A lysine juts from a short helix of the target, a domain-sized sequence of large subunit ribosomal protein L7A from Candidatus Fimimonas, and the starting binder, a 75-residue minibinder, surrounds it with acidic side chains. Nothing here was tested in an assay: the structures and all effects on binding are a model's predictions.

Target sequence: MDNNTERTVVGKKQILRFTKANELKRIRIATDADADYVRAIVSVAKAHNVPVETEDTMEQIAHRYGIDVPCGAVGFLK

Starting binder: HHHEEEHMTPEEILRRFLRKTLALIVFVLENIILDFEEFLREGNPEKFKEELKEDFEYFIKHLKKIIEEYQEQLQ

This is the structural model for those sequences.
């Protein structure tokens, strides 16, 4: 509900780790992420029933969430 | 307000460069640590090599972009 208190993890490797541990409530993947990158995250997210959103570019994700590295995805911690 | 002063000062450009570079280094080191943790858990050396290669390719690609941006901002 309140986005200013949401904690995030950044990037494929952290997202996969936390998804497998069932610690993410949703994932946002950049619209301009590589197909292999997207496929890796979507397959694991689907297996663990974590919703995936594709609304923002990598630049938009970095700006919206204050991320200083260009990453193809961000995950939201429960 | 006729001029270049609406842009970042050289000091701000340097601080931004250092911030982005440090963030990139920390992020890559975190991913390398995750690669090691996964290897210790699964024992798959080929997967570990591929993951580590990916970390370094990411690092090189984005470090070049950060350096290029810094040089452009100083001009």
């Amino acid at each position: 509900m309140d986005n200013n208190t949401e904690r995030t993890v950044v990037g494929k490797k952290q997202i996969l780790r936390f998804t497998k541990a069932n610690e993410l409530k949703r994932i946002r993947i950049a619209t301009d992420a590589d197909a292999d990158y997207v496929r890796a995250i979507v397959s694991v997210a689907k297996a663990h029933n974590v919703p995936v959103e594709t609304e923002d570019t990598m630049e938009q994700i970095a700006h919206r969430y204050g991320i200083d590295v260009p990453c193809g995805a961000v995950g939201f911690l429960k | 307000h006729h001029h270049e002063e609406e842009h970042m000062t050289p000091e701000e450009i340097l601080r931004r460069f250092l911030r982005k570079t440090l963030a990139l280094i920390v992020f890559v080191l975190e991913n390398i640590i995750l690669d090691f943790e996964e290897f210790l858990r699964e024992g798959n050396p080929e997967k570990f090599k591929e993951e580590l290669k990916e970390d370094f390719e990411y690092f090189i690609k984005h470090l070049k972009k950060i350096i290029e941006e810094y040089q452009e901002q100083l001009q």

That lysine is K13, which shares a positively charged helical patch with K12, Q14 and R17. Nearby lie V10, on a strand, and a loop carrying D68, V69 and P70. The binder meets this site with two helices. Each variant is made from, and compared with, the template, meaning the best design so far. Mutations are always in the binder.

## Variant 1: positions 15, 34 and 38

On the first helix, L34 rests against the target's K13 and Q14, while R15 and E38 have no lasting partner. What does R15→Q + L34→I + E38→N do?

Result: Predicted binding is greatly improved, and this becomes the template. I34 reaches R17 as well as K13 and Q14, and the binder's F27 adds contact with G11, though its E51 loses a salt bridge to K13. Q15 and N38 stay free. Isoleucine may fit the hydrocarbon stems of those target side chains better, but no mutation is tested alone.

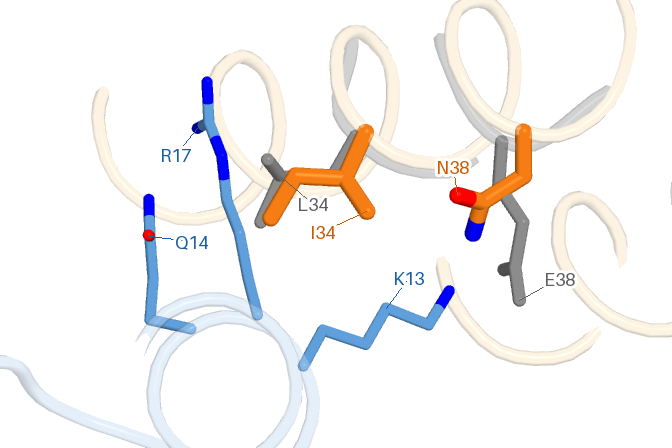
L34→I + E38→N beside target K13, Q14 and R17, with old side chains gray, new ones orange and target residues blue. Only one of the repeated predictions is pictured each time, with dashes for its possible hydrogen bonds; a bond that most other predictions lack is treated as absent in the text.

## Variant 2: positions 51 and 54

On the second helix, E51 makes a backbone hydrogen bond with the target's K13, and E54 a salt bridge with K12. How does E51→D + E54→R fare?

Result: It is a far poorer predicted binder, with no reliable placement on the target. Arginine probably repels K12, and the shorter aspartate may fall short of K13.

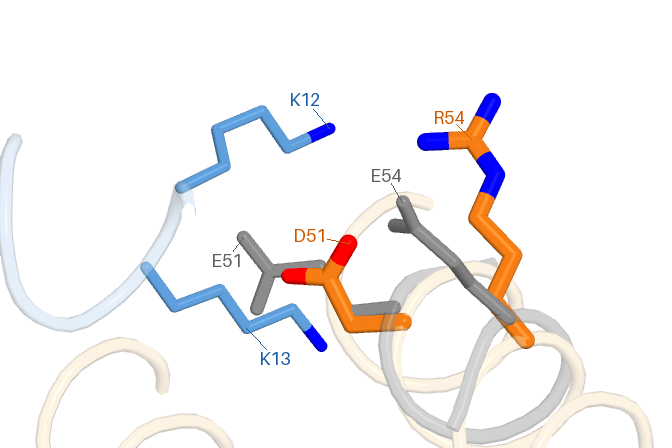
E51→D + E54→R laid onto the template's pose, with target K12 and K13.

## Variant 3: positions 16, 27 and 30

F27 lies against the target's V10, G11 and V69, E30 grazes Q14, and R16 is free. What follows from R16→K + F27→E + E30→K?

Result: Predicted binding is sharply reduced. E27 still meets both valines and hydrogen-bonds to Q14, K30 leans on Q14, and K16 stays free. Placing a charge against greasy valines is a likely cost, as is bringing lysine toward a positive patch.

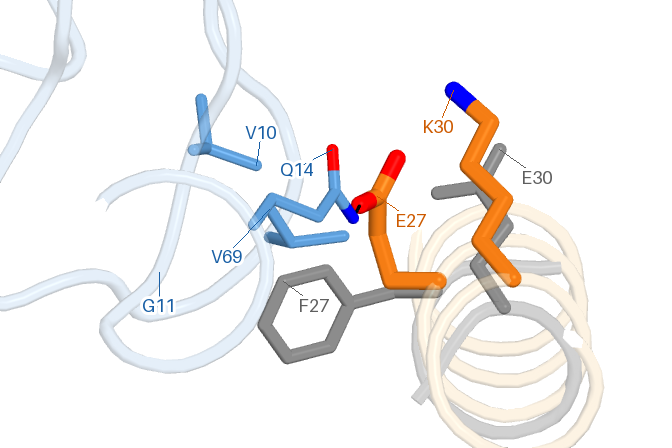
F27→E + E30→K with target V10, G11, Q14 and V69.

## Variant 4: positions 19, 23 and 62

R19 forms a salt bridge with the target's D68, A23 sits against that same aspartate, and H62 touches P70. What happens with R19→I + A23→F + H62→L?

Result: The trio is expected to hurt badly, and the pose becomes uncertain. Isoleucine cannot pair with D68's charge, and phenylalanine may not fit where alanine did.

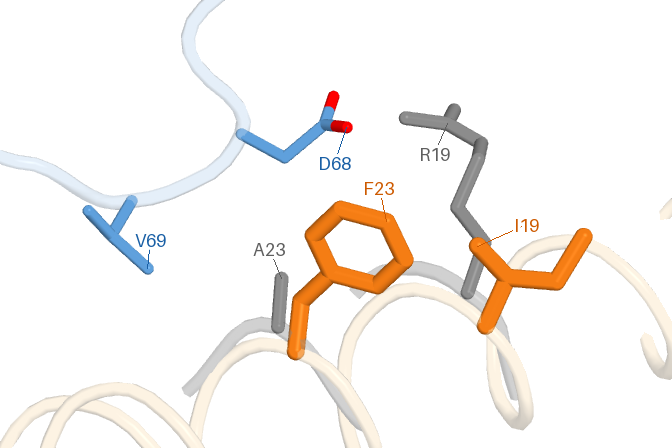
A23→F + R19→I laid onto the template's pose, with target D68 and V69.

## Variant 5: position 31

The neutral N31 lies alongside the target's K13. What is the effect of N31→E?

Result: Predicted binding is greatly reduced. E31 touches K13 but forms no salt bridge. The contacts leave the loss unexplained; perhaps another acid is unwelcome near the binder's D35 and D55, which already pair with that lysine.

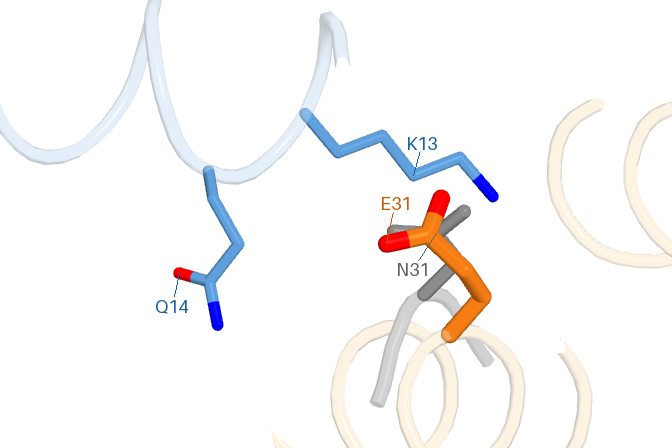
N31→E with target K13 and Q14.

## Variant 6: positions 24 and 54

L24 just brushes the target's V69, and E54 pairs with K12. Where does L24→W + E54→R lead?

Result: This is a much poorer predicted binder. W24 covers V69 and P70, and the binder's E51 regains its salt bridge, but R54 has no partner and Y58 loses its hydrogen bond to P70's backbone. The charge reversal, crowding by tryptophan, or both could be responsible.

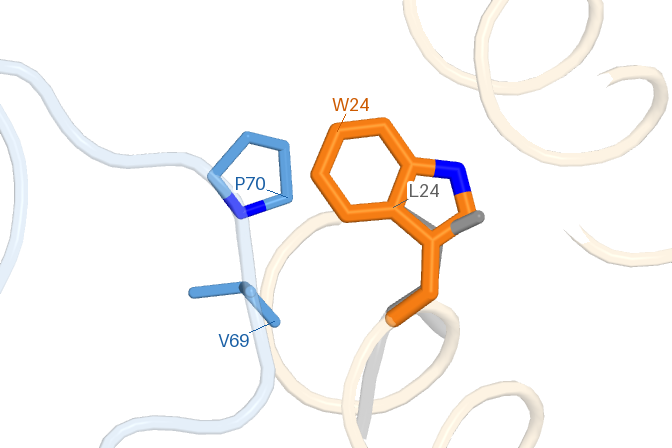
L24→W with target V69 and P70.

## Variant 7: position 73

Q73, near the end of the second helix, makes no lasting contact with the target. What does Q73→S bring?

Result: Predicted binding is essentially unchanged, and the template stays. Serine is also out of contact, which presumably explains the indifference.

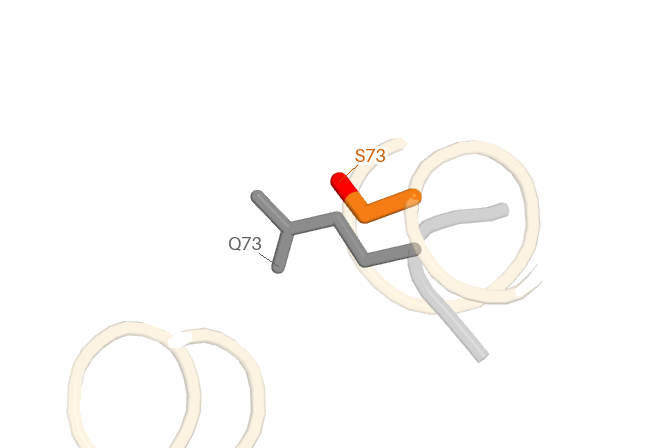
Q73→S, with no target residue close enough to draw.

## Variant 8: positions 24 and 34

L24 skims the target's V69, while I34 spans K13, Q14 and R17. How does L24→P + I34→G turn out?

Result: Predicted binding is heavily reduced, and no dependable pose emerges. Proline and glycine both tend to destabilize helices, and glycine also removes the side chain that lay across the target's helix.

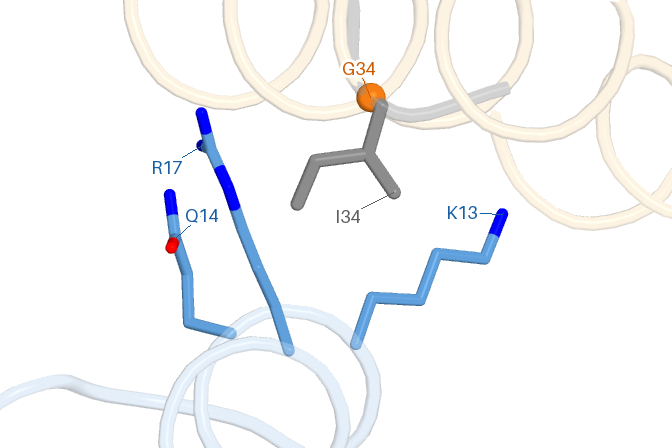
I34→G laid onto the template's pose, with target K13, Q14 and R17.

## Variant 9: positions 26 and 30

V26 has no regular target partner, and E30 only grazes Q14. What comes of V26→I + E30→T?

Result: The pair is expected to help, and is carried forward as the template. T30 settles against Q14, while I26 remains free and the binder's F27 loses touch with G11. Compact threonine may suit the space beside Q14, although isoleucine could contribute indirectly.

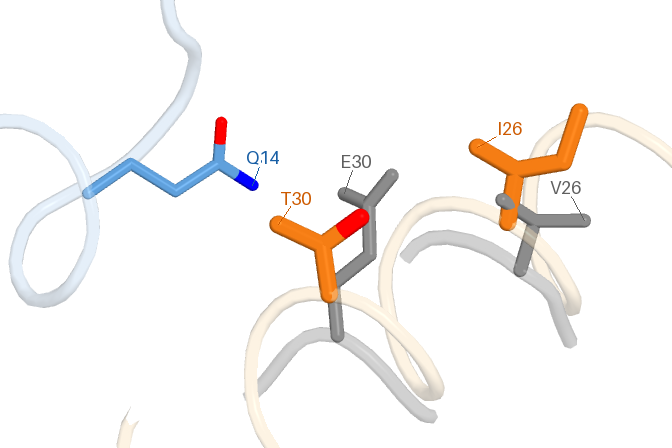
E30→T + V26→I with target Q14.

## Variant 10: positions 24 and 30

T30 now rests on the target's Q14, and L24 lightly touches V69. What about L24→Q + T30→H?

Result: Predicted binding is much reduced, even though H30 hydrogen-bonds to Q14 and Q24 contacts V69. A polar amide may be a poor neighbor for valine, and histidine may fit less snugly than threonine.

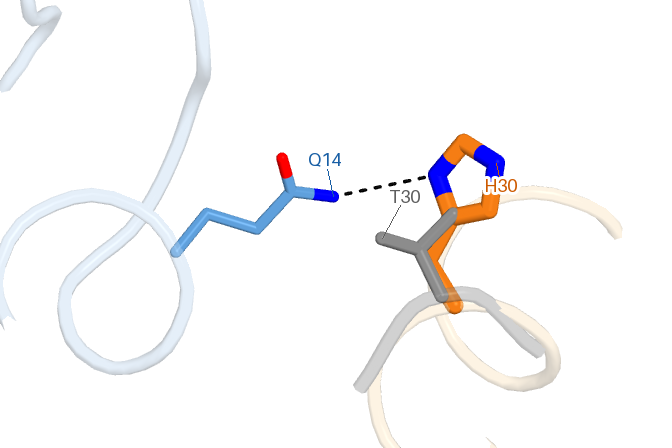
T30→H with target Q14.

## Variant 11: positions 55 and 62

D55 forms a salt bridge with the target's K13, and H62 lies against P70. What does D55→W + H62→W change?

Result: The variant is a far poorer predicted binder and cannot be placed with confidence. Losing an acid at K13 is a plausible cause, and the large rings may also crowd the interface.

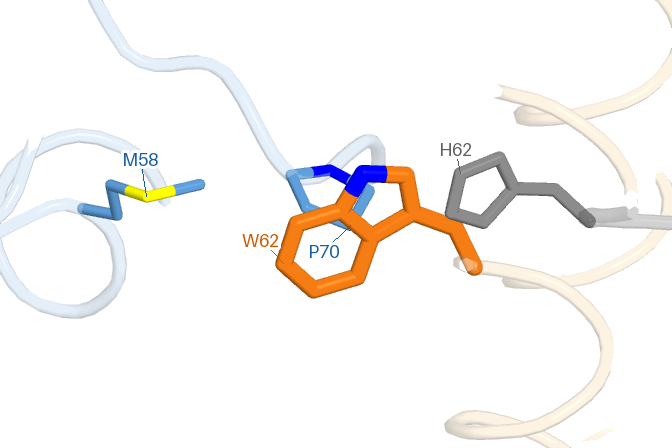
H62→W with target M58 and P70.

## Variant 12: position 23

The methyl group of A23 sits against the target's D68. How does A23→L compare?

Result: This single mutation is expected to hurt a great deal. L23 still touches D68, but the binder's R19 no longer lies closely against it, and a regained E51 salt bridge to K13 does not compensate. The spot seems to need a small side chain, consistent with the phenylalanine variant.

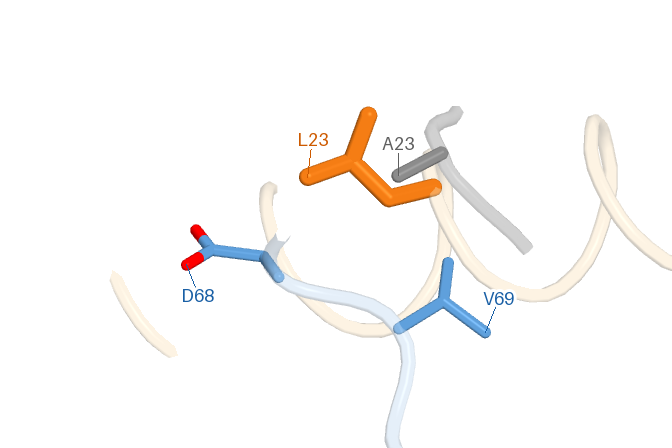
A23→L with target D68 and V69.

## Variant 13: positions 24 and 27

L24 brushes the target's V69, and F27 covers V10 and V69. What happens with L24→Y + F27→M?

Result: Predicted binding is strongly reduced, leaving the pose in doubt. Flexible methionine may be a poor substitute for a flat ring, and tyrosine may be too bulky beside the loop.

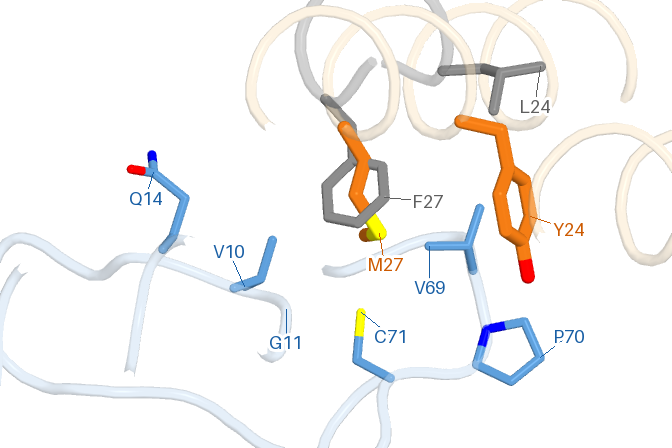
F27→M + L24→Y with target V10, Q14, V69 and P70.

## Variant 14: positions 31, 34 and 37

N31 touches the target's K13, I34 spans K13, Q14 and R17, and E37 pairs with R17. How does N31→A + I34→E + E37→N fare?

Result: A much poorer predicted binder emerges, without a trustworthy pose. Removing both a nonpolar contact and a salt bridge probably loosens the hold on the target's helix.

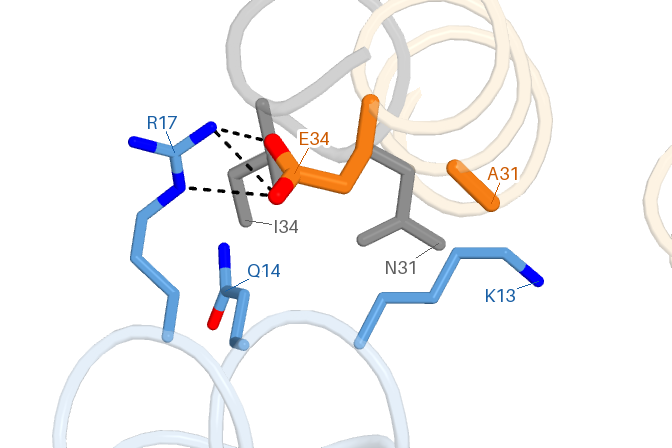
I34→E + N31→A with target K13, Q14 and R17.

## Variant 15: positions 27, 37 and 58

F27 covers the target's valines, E37 pairs with R17, and Y58 hydrogen-bonds to P70's backbone. What follows from F27→Y + E37→I + Y58→V?

Result: Predicted binding is greatly reduced. Y27 keeps both valine contacts, but I37 hardly reaches R17, V58 loses touch with the target, and the binder's E51 gives up its backbone hydrogen bond with K13. The lost polar links are likely culprits, though tyrosine is not cleared.

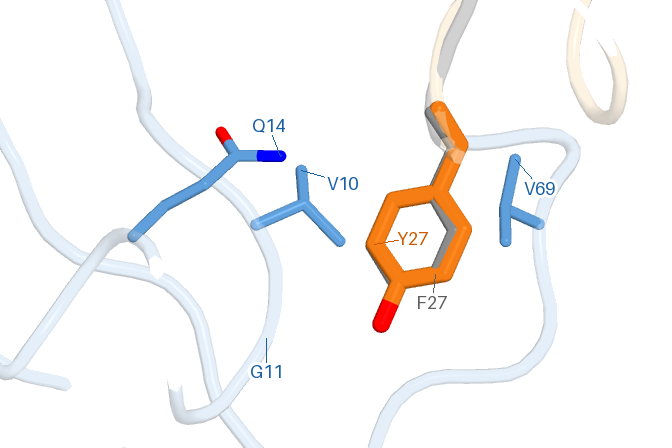
F27→Y with target V10, G11, Q14 and V69.

## Variant 16: positions 19, 27 and 37

R19 pairs with the target's D68 and E37 with R17, with F27 on the valines between them. What is the effect of R19→L + F27→M + E37→S?

Result: These are expected to hurt severely, and the model finds no convincing pose. Neither leucine nor serine can form a salt bridge, so the first helix probably loses an anchor at each end of the site.

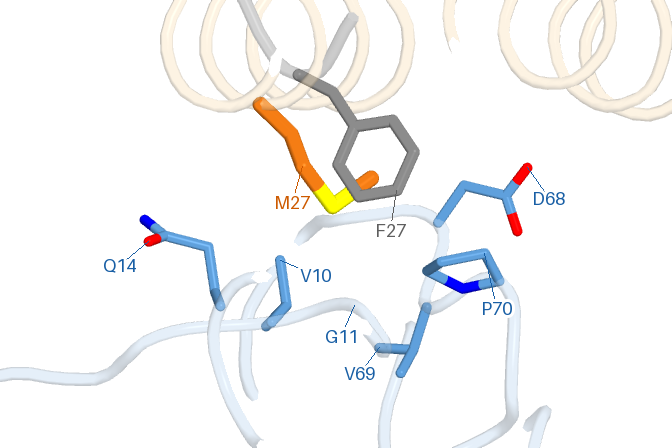
F27→M with target V10, Q14, D68 and V69.

## Variant 17: positions 27, 35 and 58

F27 lies on the target's V10 and V69, D35 pairs with K13, and Y58 bonds to P70's backbone. Where does F27→L + D35→E + Y58→L lead?

Result: Predicted binding is reduced, and the binder shifts. L27 now meets V10, G11 and P70, L58 touches C71, and E35 keeps the salt bridge. The binder's A23 and L24 reach P70, but I34 leaves K13, E37 loses its bridge to R17, and H62 leaves P70. The two aromatic rings may help hold the binder in register.

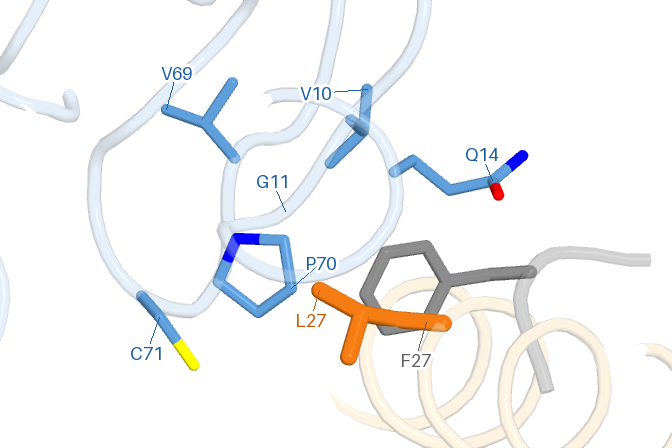
F27→L with target V10, G11, V69, P70 and C71.

## Variant 18: position 41

R41, one helical turn beyond E37, has no lasting target contact. What does R41→E do?

Result: Predicted binding is improved, and the mutation is kept. E41 forms a salt bridge with the target's R17. The binder's E37 and D35 nestle closer to R17 and K13 respectively, and N31 hydrogen-bonds to Q14. The reversal probably turns repulsion from R17 into attraction.

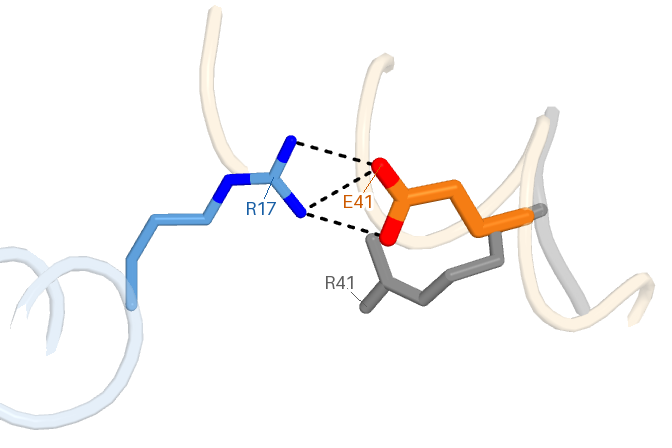
R41→E with target R17.

## What this target wants

The best design is variant 18, a far better predicted binder than the start, with a confidently modelled interface. It carries R15→Q + V26→I + E30→T + L34→I + E38→N + R41→E.

Final binder: HHHEEEHMTPEEILQRFLRKTLALIIFVLTNIIIDFENFLEEGNPEKFKEELKEDFEYFIKHLKKIIEEYQEQLQ

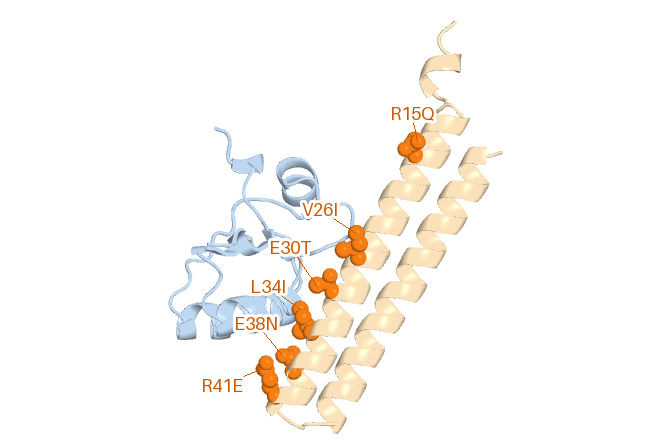
The final complex, with the target pale blue, the binder pale orange and side chains that differ from the start as orange spheres.

The predictions favor acids around the target's positive helix: binder D35, E51 and D55 for K13, and E37 and E41 for R17, which also hydrogen-bonds to N38. Between these charges they favor uncharged side chains, with I34 across K13, Q14 and R17, compact T30 against Q14, and the amide of N31 beside K13 and Q14.

Toward the strand and loop, they favor the F27 ring on V10 and V69, L24 beside V69, R19 and a small A23 at D68, and Y58 and H62 at P70. Many of these preferences rest on combined mutations; the clearest single lessons are to keep position 23 small, avoid glutamate at 31 and supply it at 41. More tentatively, the predictions argue against positive charges facing the target's helix, charge against its valines, and proline or glycine within the binder's first helix.